# Variants of a minibinder against GreA

The target is transcription elongation factor GreA.

Target sequence: MTDNKFYVTKERLEELQKELETLKTEKQIEVAERLKRAKEFGDLSENSEYSEAKEEQAQVAGRVFELENMIKNVAIIKKAAGKETVQIGSTFTVKKDGREFRYTLVGSEEAHPAEGKISNESPLGRAFLDKKAGASVMVETPGGKVEYLLVSIE

Starting binder sequence: SEEERERERRKRRQRRGRKERRKRAKTPKGRLIFHIQEALELAEDGEEDDFYDSGYIVLKLTPDPEVKRRLEKAADDPERFAEALREYLKEL

In silico complex, binder last:
Amino acid sequence: MTDNKFYVTKERLEELQKELETLKTEKQIEVAERLKRAKEFGDLSENSEYSEAKEEQAQVAGRVFELENMIKNVAIIKKAAGKETVQIGSTFTVKKDGREFRYTLVGSEEAHPAEGKISNESPLGRAFLDKKAGASVMVETPGGKVEYLLVSIE
Amino acid sequence: SEEERERERRKRRQRRGRKERRKRAKTPKGRLIFHIQEALELAEDGEEDDFYDSGYIVLKLTPDPEVKRRLEKAADDPERFAEALREYLKEL
């Protein structure tokens, strides 16, 4: 069942709110002024500055709409202060083959594996969910099973 | 070390790609392209487990069942999966 909420930490929500404020207070105004100036030069059909400003206006408006929707539908994930098991919102460190990896378990819409944000529904995320520090965690890959050590939960 | 310099070069390329990914992530198609490109970057960097994690997101976001089956069939080998993702990207 999908509840249409965006699950984020308090810190992430603050980042989104700051981005929205910047777009509404600085960027939208800047683009509106560019459009006004470009419009004052006459025929707009071949004006590349006008076309670029219109494109930027659309991008800013789209991002504002996305941010407003996300913030309206946000649910705060309390950081896992108990540190007993990995949950959505947990940041944890694992070890494989002598290398350490720092992951944060997130919902699928916030997943960004290249930055260590893994989905609770993905192979890595499913394997670590509910595990305790000190556990050996088996992750199934097409090449075979890979063992990680869950070193710590922040 | 040479490995550290290579990692720093990859990080610089990844920052540029992040800006482009952010632009593309505005629509369902853009999100799909974003995750395909992330997966391919991870494969290039040799991060196989993260590559498969990112590829899982692509599968979840893929609407066409025939494309999804094609990707799933290729997923048992990392090189074939990466090639299937490259082909999918050309179709988008």

All structures and shifts in binding described here come from computation, not from experiment.

## Y56N

The starting design is our first template. Its Tyr56, in helix 3, lies against the target's Glu121, Ser122 and Pro123 and hydrogen-bonds to the Glu121 backbone. Y56N replaces it with asparagine.

Predicted binding is far weaker, and the mutant cannot be placed reliably on GreA. Asparagine can form hydrogen bonds, but it probably cannot replace the ring's broad packing surface.

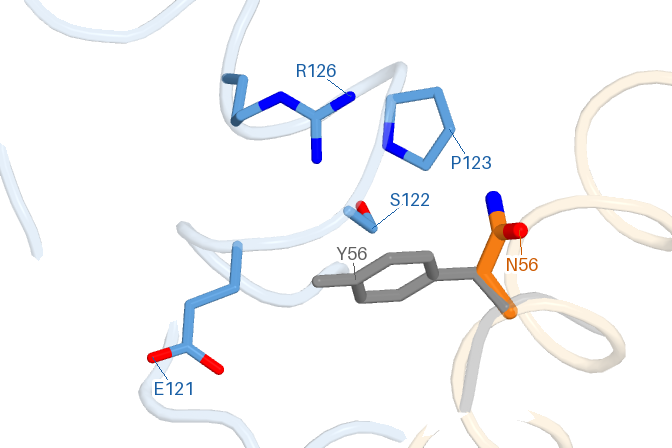
Y56N overlaid on the template's pose near target Glu121, Ser122 and Pro123, with the old side chain gray, the new one orange and target residues blue. The close-ups each come from a single predicted structure, whose polar contacts are dashed; the text goes by what most predictions agree on, which may be fewer bonds.

## S54N

Ser54, also in the binder's helix 3, only grazes the target's Pro113. S54N makes it larger while keeping it polar.

The mutant ranks far lower and has no dependable bound structure. The serine's faint contact does little to explain this, though there may be room here only for a small side chain.

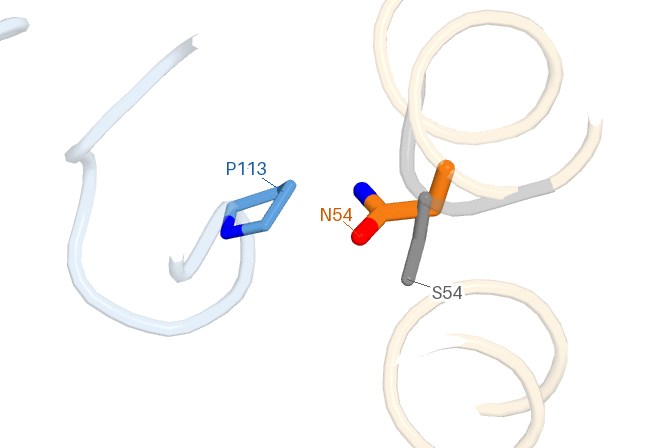
S54N on the template's pose, beside target Pro113.

## K60N

Farther along helix 3, the binder's Lys60 forms a salt bridge with the target's Glu121. K60N substitutes a shorter, neutral amide.

This change makes predicted binding much weaker and leaves the binder's placement uncertain. A likely cause is the loss of a positive charge that can reach the glutamate.

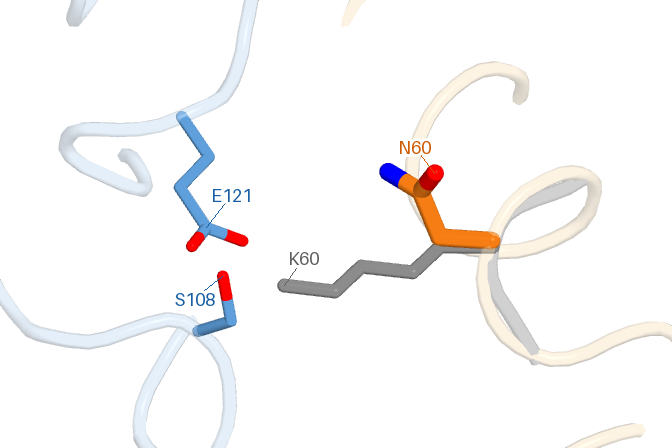
K60N on the template's pose, with target Ser108 and Glu121.

## K60Y

K60Y exchanges the same lysine, the partner of target Glu121, for a long aromatic side chain with a hydroxyl tip.

It ranks far worse, with no convincing docked arrangement. Both a small and a large neutral residue fall short, which suggests that the charge matters.

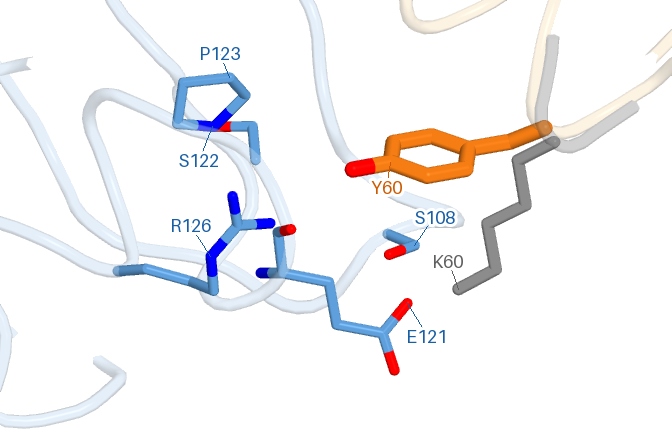
K60Y on the template's pose, near target Ser108, Glu121 and Arg126.

## G17R

Gly17 sits in the binder's helix 1 and makes no lasting contact with GreA. G17R gives it a long, positive side chain.

The ranking is about the same, so the template keeps glycine. The arginine finds no steady partner either, which probably explains the result. Elsewhere, binder Tyr52 picks up a contact with target Gly143, to no evident benefit.

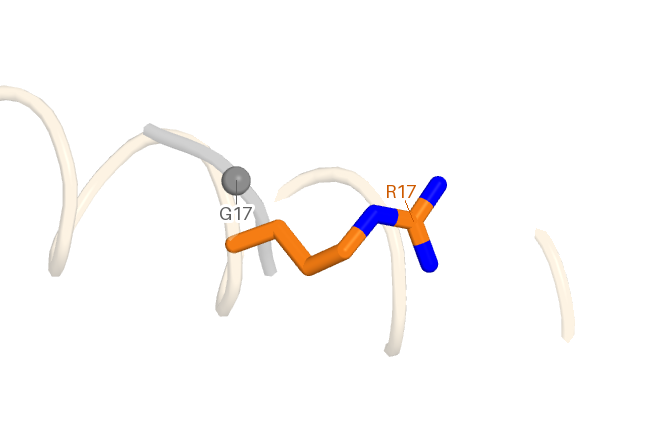
G17R with the template overlaid on the mutant's pose and no target residue near enough to draw.

## E47Y and D53T

Two acidic binder residues change together. E47Y replaces a loop glutamate that pairs with the target's Arg99. D53T replaces a helix 3 aspartate that nestles among target Pro113, Ser122 and Leu124, hydrogen-bonding to Ser122 and the Leu124 backbone.

Predicted binding is far weaker, and no trustworthy complex emerges. Tyrosine cannot form the salt bridge, and branched threonine may be unable to reproduce the aspartate's hydrogen bonds. Either change, or both, could be responsible.

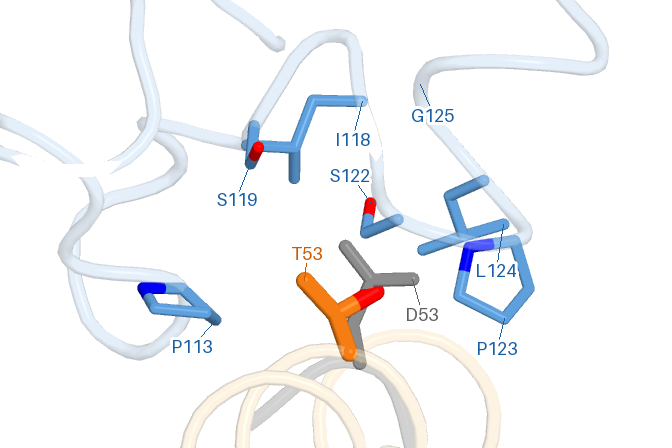
D53T on the template's pose, among target Pro113, Ser122 and Leu124.

## Y52G

The binder's Tyr52, in helix 3, rests against the target's Pro142. Y52G removes its side chain entirely.

The mutant ranks lower, and its position on GreA is unclear. Aromatic rings stack well on proline and glycine tends to loosen helices, so the cost may come from both packing and helix stability.

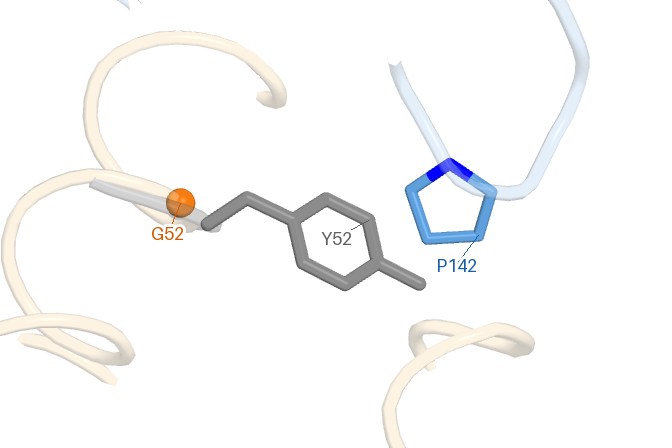
Y52G on the template's pose, next to target Pro142.

## D50G

Asp50, in the binder's helix 3, hydrogen-bonds to the target's Tyr103. D50G reduces it to glycine.

The result is much weaker predicted binding, without a well-defined complex. Glycine leaves nothing to meet the tyrosine, and it may also unsettle the main binding helix.

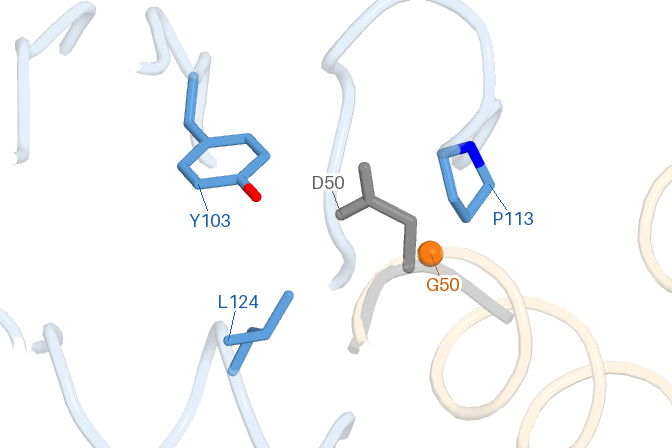
D50G on the template's pose, with target Tyr103, Pro113 and Leu124.

## D50L

D50L swaps that same aspartate, the hydrogen-bond partner of target Tyr103, for a nonpolar residue of similar shape.

This mutant ranks higher and becomes the template. Leu50 packs against the target's Tyr103 and Pro113, although binder Asp49 loses touch with target Leu124. The hydrogen bond is evidently dispensable. The two rings offer a largely nonpolar surface, and leucine can probably cover it without the cost of stripping water from a charge.

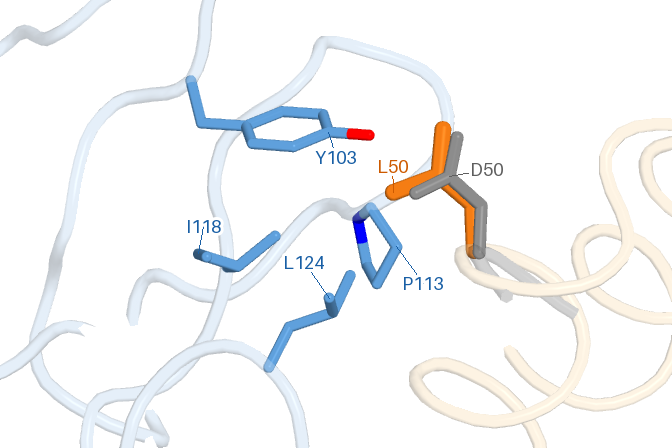
D50L among target Tyr103, Pro113, Ile118 and Leu124.

## L42R

In the new template, Leu42 of helix 2 leans on the target's Pro113 and Ala114. L42R puts arginine there.

The ranking drops sharply, and the model finds no reliable way to dock the mutant. These small nonpolar target residues probably suit leucine better than a long side chain whose charge needs water or a partner.

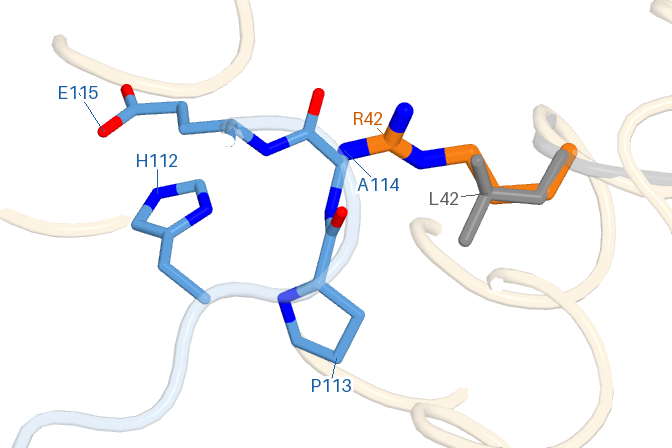
L42R on the template's pose, beside target His112, Pro113, Ala114 and Glu115.

## S54Y

The binder's Ser54 still only brushes target Pro113. S54Y introduces an aromatic ring next to that proline.

Predicted binding is far weaker, with the bound arrangement in doubt. Asparagine and tyrosine differ chemically, but both are larger than serine, which strengthens the case that space is limited.

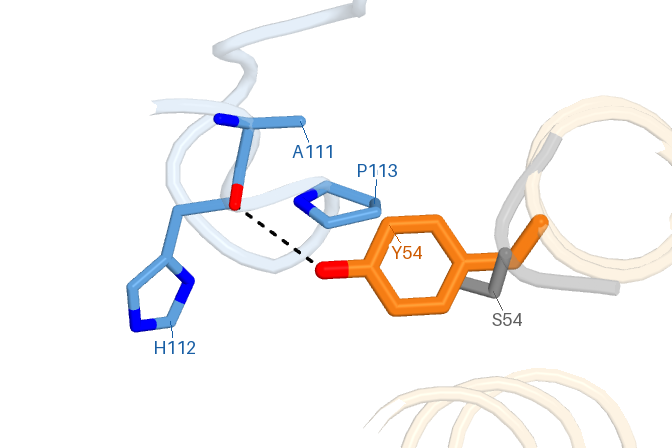
S54Y near target Ala111, His112 and Pro113.

## D76Y

Asp76 lies in a binder loop, just within reach of the target's Pro142. D76Y trades its charge for a ring.

Predicted binding is essentially unchanged, and the change is not kept. Tyr76 merely skims target Pro142 and Gly143, so it may be too peripheral to add useful packing.

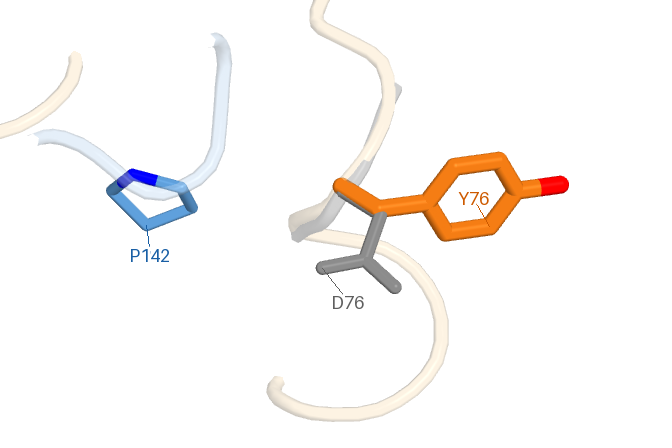
D76Y beside target Pro142, with the template overlaid on the mutant's pose.

## Y56K

Binder Tyr56 covers the target's Glu121, Ser122 and Pro123 and hydrogen-bonds to the Glu121 backbone. Y56K places a positive charge near that glutamate.

The mutant ranks far worse and yields no credible binding geometry. As with asparagine, the missing ring is the likely problem. A nearby opposite charge does not appear to make up for a flat packing surface.

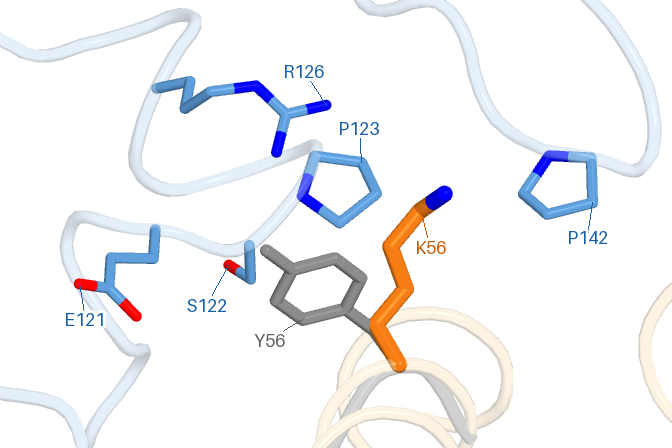
Y56K on the template's pose, with target Glu121, Ser122, Pro123 and Arg126.

## A75E

Ala75, in the binder's helix 4, makes only glancing contact with target Pro142. A75E lengthens the side chain and adds a negative charge.

Predicted binding is far stronger, and this mutant, which also carries D50L, takes over as the template. Glu75 now presses against Pro142. Elsewhere, binder Glu38 gains packing with target His112, and binder Asp49 with target Leu124 and Tyr148, while binder Arg18 loses contact with target Ala114.

No new salt bridge appears, so the benefit may come from the glutamate's longer reach and a small resettling of the interface.

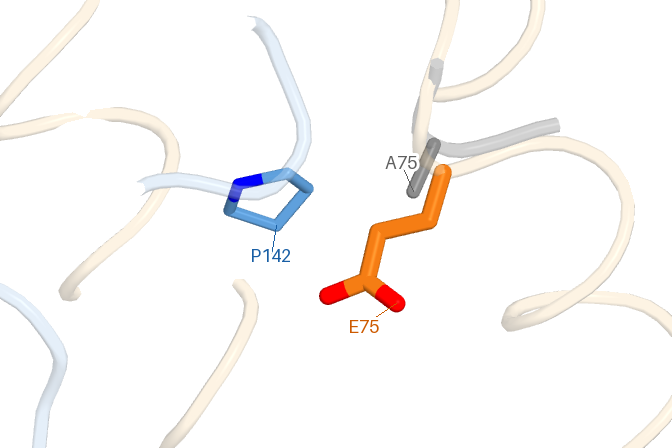
A75E next to target Pro142.

## Y56F and D76P

Y56F removes the hydroxyl from binder Tyr56, which hydrogen-bonds to the target's Glu121 backbone and lies across Glu121 to Pro123. Alongside it, D76P replaces the loop aspartate at the fringe of target Pro142 and Gly143.

The pair ranks better, and both changes enter the template. Phe56 keeps the ring's packing without the hydrogen bond, while Pro76 remains peripheral. Binder Lys60 gains contact with target Ser108, whereas binder Glu38 and Tyr52 lose their respective contacts with target His112 and Thr141.

The ring seems to be what matters at position 56, and proline may stiffen the loop. Neither change is tested alone, so the gain cannot be assigned to one.

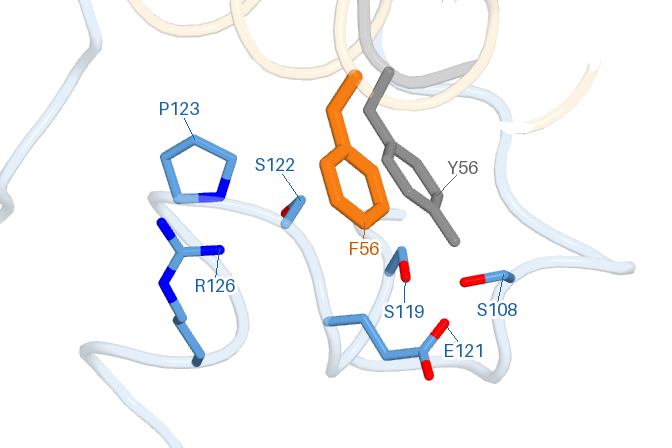
Y56F near target Glu121, Ser122 and Pro123, with the template overlaid on the mutant's pose.

## F34P and Y52R

F34P puts proline in the binder's helix 2, where Phe34 meets target His112. Y52R puts arginine in helix 3, where Tyr52 covers target Pro142 and Gly143.

Together they rank far lower, and the template stands. Pro34 has no stable contact with GreA, though Arg52 still reaches Pro142. Binder Glu47 loses its salt bridge to target Arg99, and binder Asp49 leaves target Leu124. Binder Glu38 gains packing with target His112 and a hydrogen bond to the target's Ala114 backbone, but these do not compensate. Losing two rings and possibly distorting a helix could explain the drop, though the two changes cannot be separated.

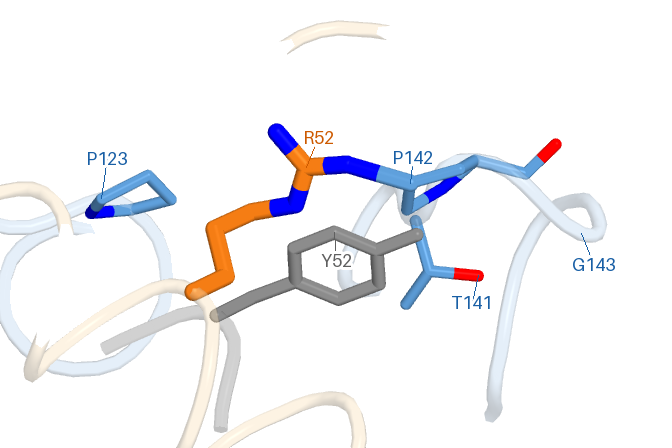
Y52R among target Pro123, Thr141, Pro142 and Gly143.

## What GreA wants from a binder

The best design carries D50L, Y56F, A75E and D76P, and its predicted binding is far stronger than that of the start.

Final binder sequence: SEEERERERRKRRQRRGRKERRKRAKTPKGRLIFHIQEALELAEDGEEDLFYDSGFIVLKLTPDPEVKRRLEKAEPDPERFAEALREYLKEL

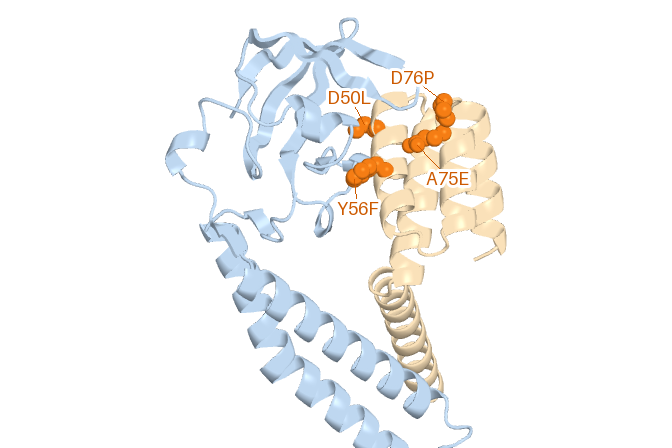
The final complex, with GreA pale blue, the binder pale orange and the side chains that differ from the start as orange spheres.

The predictions favor an interface centered on the binder's helix 3, with nonpolar side chains covering the target's prolines. Leucine at position 50 meets target Tyr103 and Pro113, an aromatic ring at 52 meets Pro142, and another at 56 lies across Glu121 to Pro123. Binder Phe34 and Leu42 extend the packing to target His112 and Ala114, and glutamate at 75 reaches Pro142 better than alanine does.

The favored design also keeps matched polar partners. Binder Asp53 hydrogen-bonds to target Ser122 and the Leu124 backbone, while binder Arg31, Glu47, Asp49 and Lys60 pair with target Glu109, Arg99, Lys96 and Glu121, respectively. Of these, only Lys60 is tested on its own.

The predictions argue against enlarging binder Ser54, neutralizing Lys60, removing the ring at 56, placing arginine at 42, or putting glycine at 50 or 52. They do allow the hydrogen bonds at 50 and 56 to go, provided a well-fitting nonpolar side chain covers the target there.